The binder covers a mostly helical face of a HemN C-terminal domain-containing protein from Myxococcia, where exposed tryptophans and aliphatic side chains lie beside acidic patches. It is a 68-residue minibinder with four helices. All structures and binding effects here are computed, and none has been measured.

Target sequence: MQVHTLGAPERRMLLEMLAGERAGEDMMRVGDRFGRSDIARRLCELDMSVWADDDHLELTWEGRWVAEILASHLVRSQHRDAA

Starting binder: MALLRAIEEIQREAIESGDYPAGVRAFRELKRRLSPAEREILRGVILEELPGRSPEYAERQVRRLLAA

Folding the sequences together gives this model.
Amino acid sequence: MQVHTLGAPERRMLLEMLAGERAGEDMMRVGDRFGRSDIARRLCELDMSVWADDDHLELTWEGRWVAEILASHLVRSQHRDAA
Amino acid sequence: MALLRAIEEIQREAIESGDYPAGVRAFRELKRRLSPAEREILRGVILEELPGRSPEYAERQVRRLLAA
């Protein structure tokens, strides 16, 4: 069995969707620009997102907590590891 | 109630391993084993965590999570 961490594009998309939710948007429009539909499909296969309609993606609750963890790591790195 | 602890353990293991997909799968398995009382607790937690979105959005999120 292979352990696959989230790639950078998938992490970015999760963070984008989390930011949108925090700004009051329930879902994010995803077109096929720059391979974004492939990133969305991967997130759906991982149960981190689901298509709300033909071209709008929304976080699952699971995807949301992953995004929150990723955002938390960004904040910690900005504080210069105290150890 | 051990529900919150089990969720925290899944999240901690995902962080330590870097394998977030495995963490999500573990959470889905946890959801399948929840008692009716635990399901109601989780439903309440989810509804309180959503940022006051439409009732349709909130219901969709709860339905997906609990039906897994």

## Round 1: position 27

Does F27→L bring about stronger binding than the starting design? Yes, predicted binding strengthens. In binder helix 2, phenylalanine rests against target W61 and E62. Leucine keeps both and also reaches W65, so a smaller, branched side chain may fit better between the tryptophans. This becomes the running best.

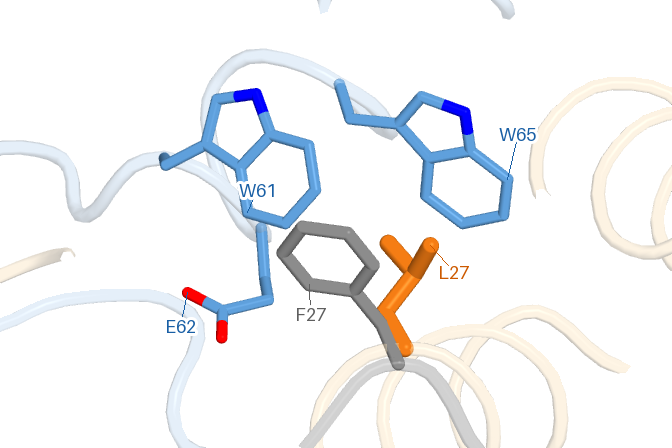
F27→L beside target W61, E62 and W65, with the old side chain gray, the new one orange and target residues blue. Each close-up shows one of several predicted models, with close polar atoms joined by dashes; the description keeps to bonds found in a majority of the models.

## Round 2: positions 53 and 65

Would you expect R53→E + L65→A to loosen the binder's hold? It tightens in the prediction, and both substitutions carry forward. That is surprising, since loop residue 53 loses a backbone hydrogen bond to target E21 and brings negative charge near E21 and D26. In helix 4, alanine only grazes target W61, which leucine leaned on. New links from binder E49 to target R64 and binder S54 to target D26 may compensate.

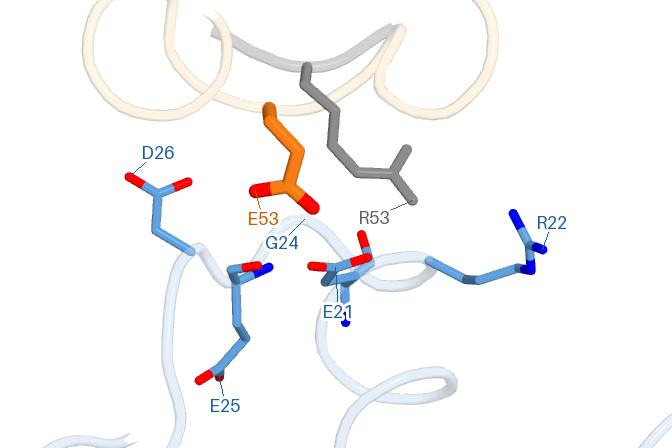
R53→E near target E21, E25 and D26.

## Round 3: position 31

Is K31→Y bad news for binding? Yes, predicted binding suffers badly, so lysine stays. Tyrosine still touches target W61 and E62 from helix 2, but gives up the salt bridge to E62. Binder I10 and Q11 also lose contacts with target W65 and I69, suggesting that the bulky ring disturbs how helix 1 sits.

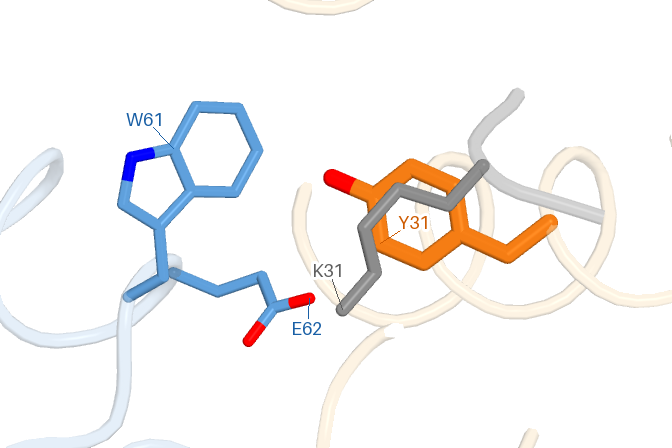
K31→Y beside target W61 and E62.

## Round 4: position 15

Is the I15→E version a better binder than the running best? No, they are predicted to be on par, and isoleucine stays. Glutamate keeps this helix 1 position against target I69 and H73 and adds a hydrogen bond to H73. The cost of taking a charge out of water may cancel that gain.

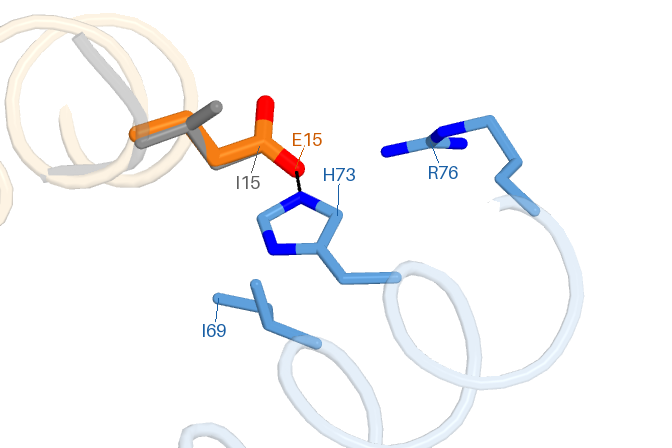
I15→E beside target I69 and H73.

## Round 5: positions 21, 46 and 49

Does P21→I + I46→V + E49→Q strengthen binding? No, computed binding roughly matches the running best, which stands. In helix 2, I21 trades target M48 for V3 and H4. In helix 3, V46 still meets target W61, while Q49 stays against target R64 without the salt bridge. Gains and losses may offset each other.

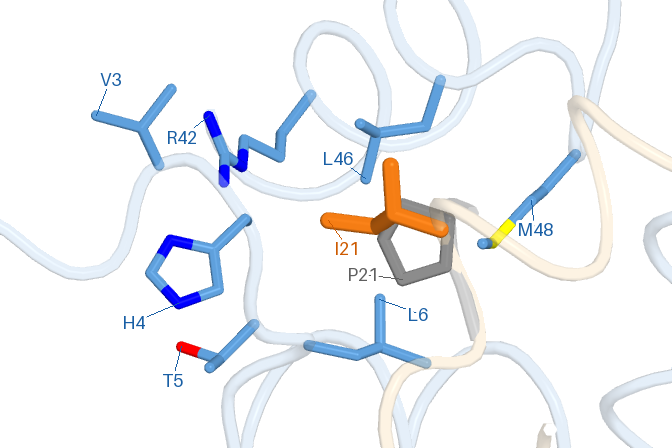
P21→I among target V3, H4, T5, L46 and M48.

## Round 6: position 53

Would you expect E53→R to loosen the hold? The modelled hold is about the same, so glutamate stays. Arginine replaces repulsion with a salt bridge to target D26 and hydrogen bonds to the E21 and G24 backbone, though binder S54 loses its bond to D26. Since charge here matters so little, L65→A probably supplied the gain in round 2.

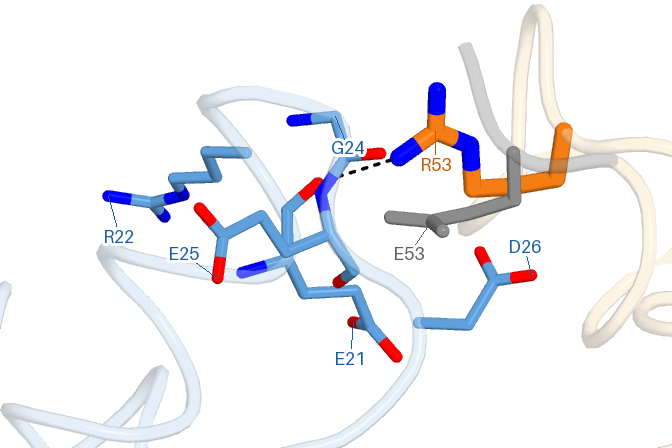
E53→R near target E21, G24 and D26.

## Round 7: position 15

Is I15→V bad news? It is neutral news for predicted binding, and the running best stands. The shorter valine keeps target H73 but loses I69. Like round 4, this suggests a forgiving position.

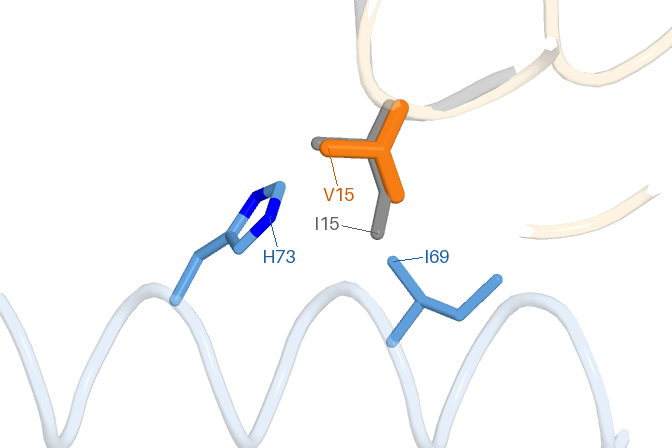
I15→V beside target I69 and H73.

## Round 8: positions 11, 31 and 53

Does Q11→R + K31→T + E53→R make a better binder? Yes, it is predicted to, and all three carry forward. In helix 1, R11 lies against target W65, without glutamine's hydrogen bond or its I69 contact. R53 pairs with target D26. T31 scarcely reaches target W61 and gives up the salt bridge to E62, which binder R28 takes over.

No substitution can claim the credit alone, and E53→R was neutral by itself. Still, losing K31's salt bridge is evidently survivable, which points to bulk as the trouble in round 3.

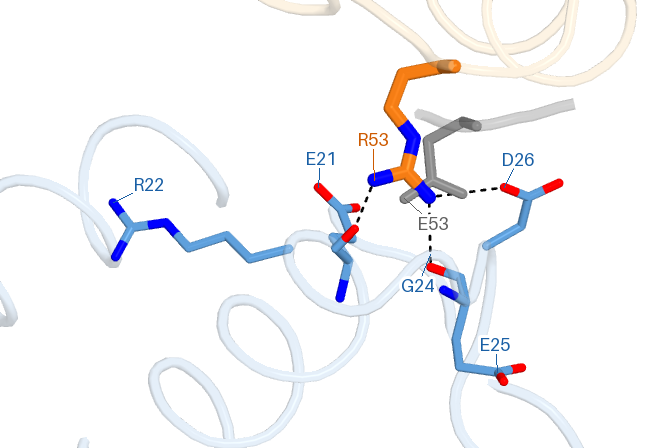
E53→R near target E21, E25 and D26.

## Round 9: positions 7 and 24

Does I7→R + V24→I bring stronger binding? No, predicted binding weakens sharply, and neither is kept. R7 reaches from helix 1 to target W61, which isoleucine only brushed. In helix 2, I24 gains target W65 and V66 but leaves D47, while binder L27 loses W61 and E62. The larger residue 24 may crowd its neighbours, although R7 could also be responsible.

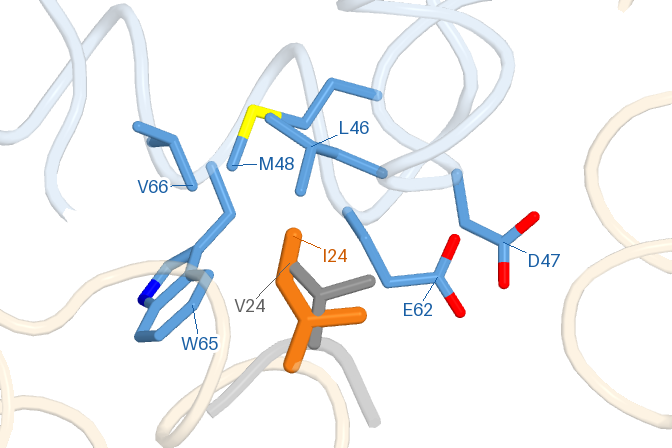
V24→I among target D47, M48, E62, W65 and V66.

## Round 10: positions 11, 28 and 65

Would you expect R11→H + R28→K + A65→E to loosen the hold? Yes, the computed hold loosens greatly, and all three are dropped. H11 still meets target W65. K28 stays against target D47 and E62 but loses arginine's salt bridges to them, while binder E65 adds negative charge near E62. Both changes plausibly suit this acidic patch poorly.

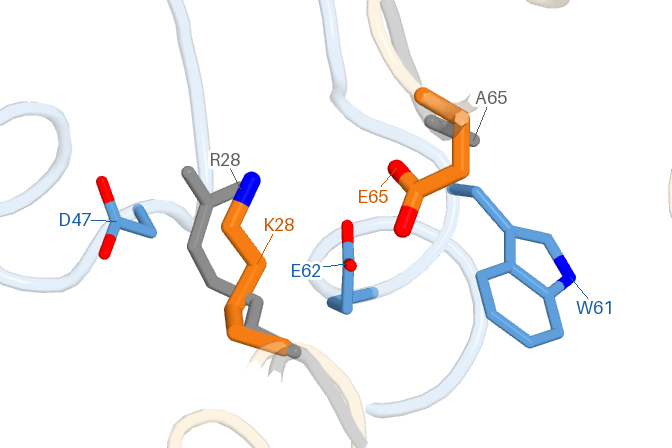
R28→K and A65→E near target D47, W61 and E62.

## Round 11: positions 20, 57 and 60

Is Y20→F + Y57→M + R60→K bad news? Yes, predicted binding suffers, so the running best stands. In helix 2, F20 keeps target L6, V66 and I69 and adds L70. In helix 4, K60 preserves the salt bridge to target E58, but M57 loses tyrosine's hydrogen bonds to target E21 and R64 and its contact with E58. That makes position 57 the likeliest cause.

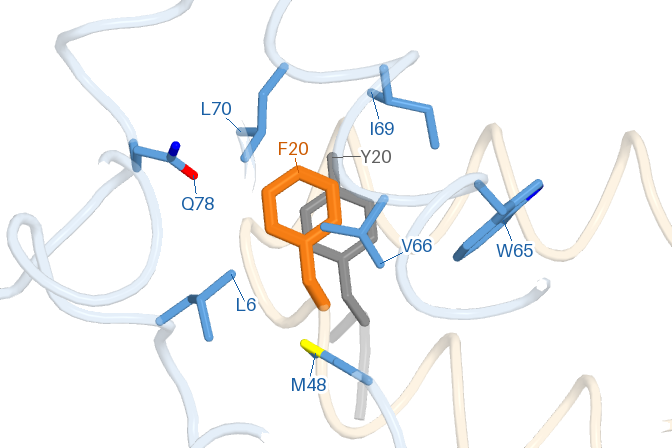
Y20→F among target L6, V66, I69 and L70.

## Round 12: positions 46, 57 and 60

Is the I46→V + Y57→L + R60→D version better than the running best? No, it is predicted to be far poorer and is set aside. V46 keeps target W61, but L57 loses the tyrosine's hydrogen bonds and hardly reaches target D26 and E58. D60 replaces a salt bridge to E58 with a likely repulsion.

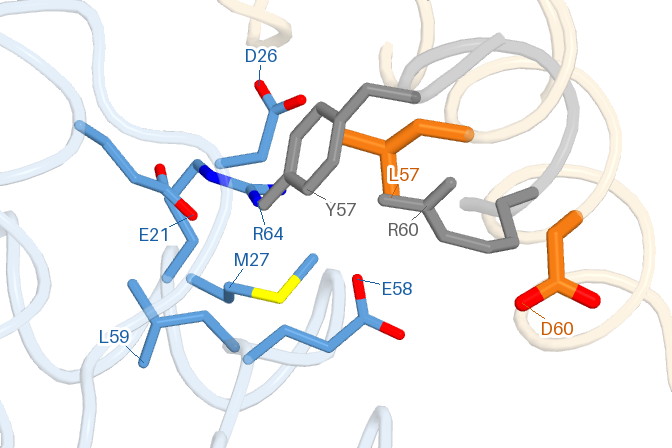
Y57→L and R60→D near target E21, D26, E58 and R64.

## Round 13: positions 20 and 21

Does Y20→W + P21→S strengthen binding? No, modelled binding weakens, and neither is kept. W20 retains tyrosine's hydrophobic partners and adds target L70. Serine, however, largely withdraws from the target T5, L46 and M48 surface that proline covered. Lost nonpolar contact may explain the drop, though the larger ring could contribute.

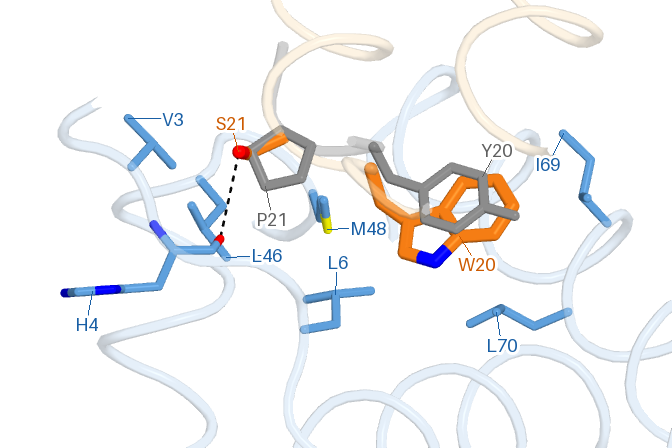
Y20→W and P21→S near target L6, L46, M48, I69 and L70.

## Round 14: position 57

Would you expect Y57→L alone to loosen the hold? Yes, it loosens in the prediction, so tyrosine stays. Leucine rests on target D26 and E58 but cannot hydrogen-bond to E21 or R64, suggesting that tyrosine's hydroxyl matters. The drop is smaller than in round 12, where R60→D probably added to the damage, since I46→V was part of a neutral set in round 5.

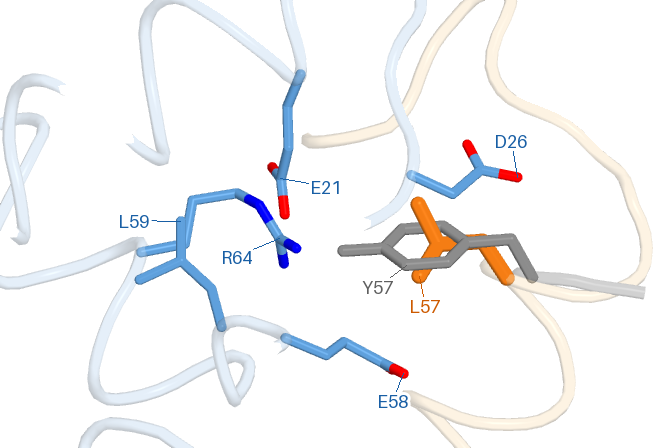
Y57→L near target E21, D26, E58 and R64.

## Round 15: positions 11, 15 and 19

Is R11→Y + I15→L + D19→N bad news? Yes, predicted binding falls steeply, and the running best stands. Y11 leaves target W65 for I69, and binder A14 loses W65 too. L15 keeps target I69 and adds H73, while loop residue 19 stays at the fringe near target T5. Given the earlier tolerance at position 15, the tyrosine is the main suspect.

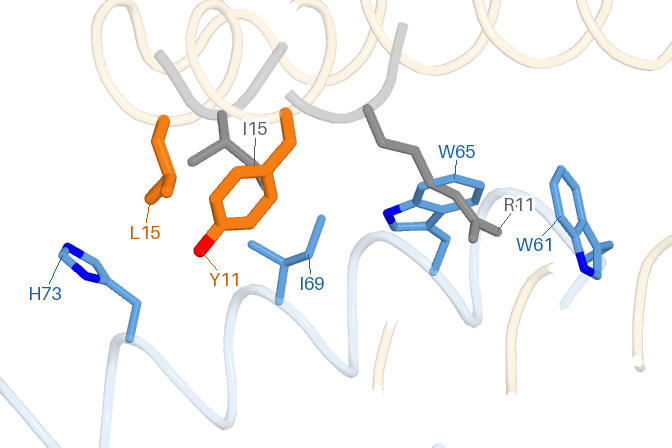
R11→Y and I15→L near target W65, I69 and H73.

## Round 16: positions 24, 28 and 53

Does V24→G + R28→N + R53→K make a better binder? No, it is predicted to be far poorer and is discarded. The model cannot place it reliably on the target, so its contacts are unknown. Glycine removes the side chain that met target D47, M48 and E62 and may destabilize helix 2. Asparagine cannot form arginine's salt bridges, whereas K53 keeps its charge.

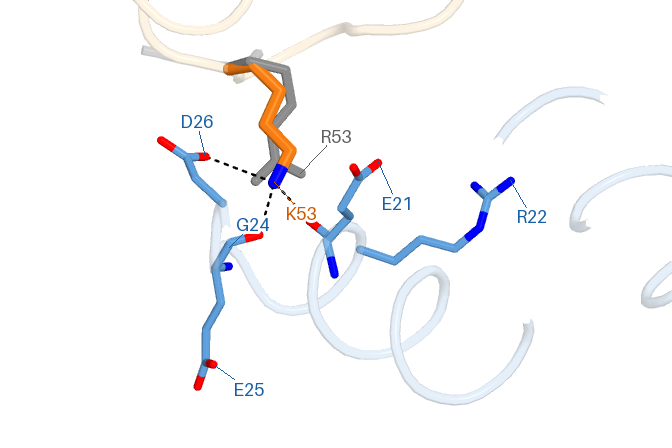
R53→K with target E21, E25 and D26.

## Round 17: positions 49 and 53

Does E49→S + R53→K bring stronger binding? No, predicted binding about matches the running best, which stays. S49 loses the hydrogen bond to target W61, and K53 keeps the salt bridge to target D26. Lysine's acceptability here suggests that round 16 suffered at position 24, 28 or both.

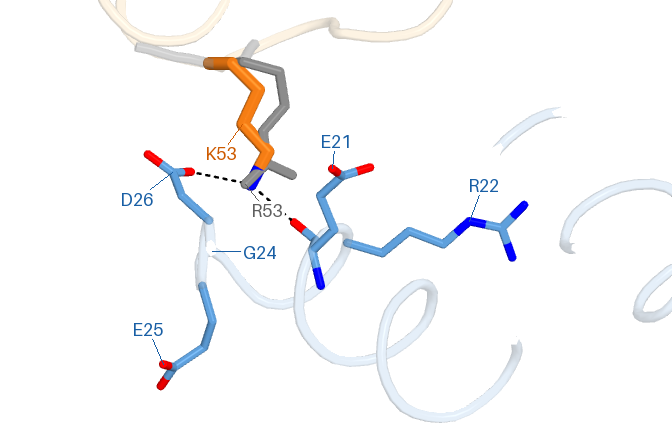
R53→K near target E21, E25 and D26.

## What this target wants

The best design overall comes from round 8 and differs from the start by Q11→R + F27→L + K31→T + L65→A. Its modelled interface is confident, and its predicted binding is far better than the start's.

Final binder: MALLRAIEEIRREAIESGDYPAGVRALRELTRRLSPAEREILRGVILEELPGRSPEYAERQVRRALAA

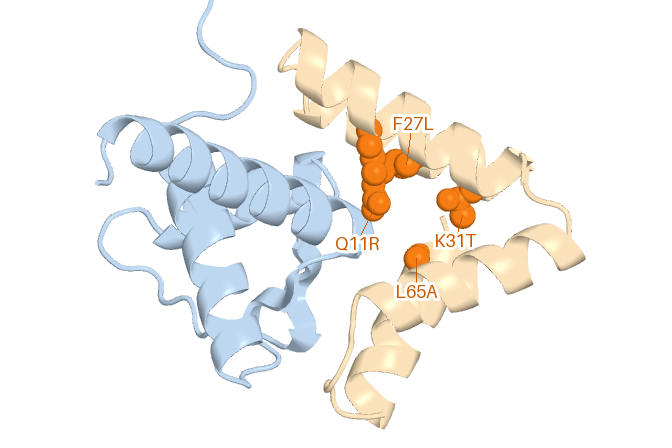
The final complex, with the target pale blue, the binder pale orange and side chains that differ from the start as orange spheres.

The predictions favor modest side chains around target W61 and W65: leucine at binder position 27, alanine at 65 and, less certainly, threonine at 31 and valine at 24, with R11 lying against W65. They also favor keeping the nonpolar cover that binder Y20 and P21 give target L6, L46, M48, V66 and I69.

On the polar side, they favor tyrosine at binder 57 to hydrogen-bond with target E21 and R64. Combined substitutions also point to arginine at 28, facing target D47 and E62, and a positive charge at 60, facing target E58. Binder positions 15, 49 and 53 appear tolerant.

The clearest things to avoid are tyrosine at binder 31 and leucine at 57. Acids at 60 or 65, tyrosine at 11, and glycine or isoleucine at 24 are also suspect, though each was tried only alongside other changes.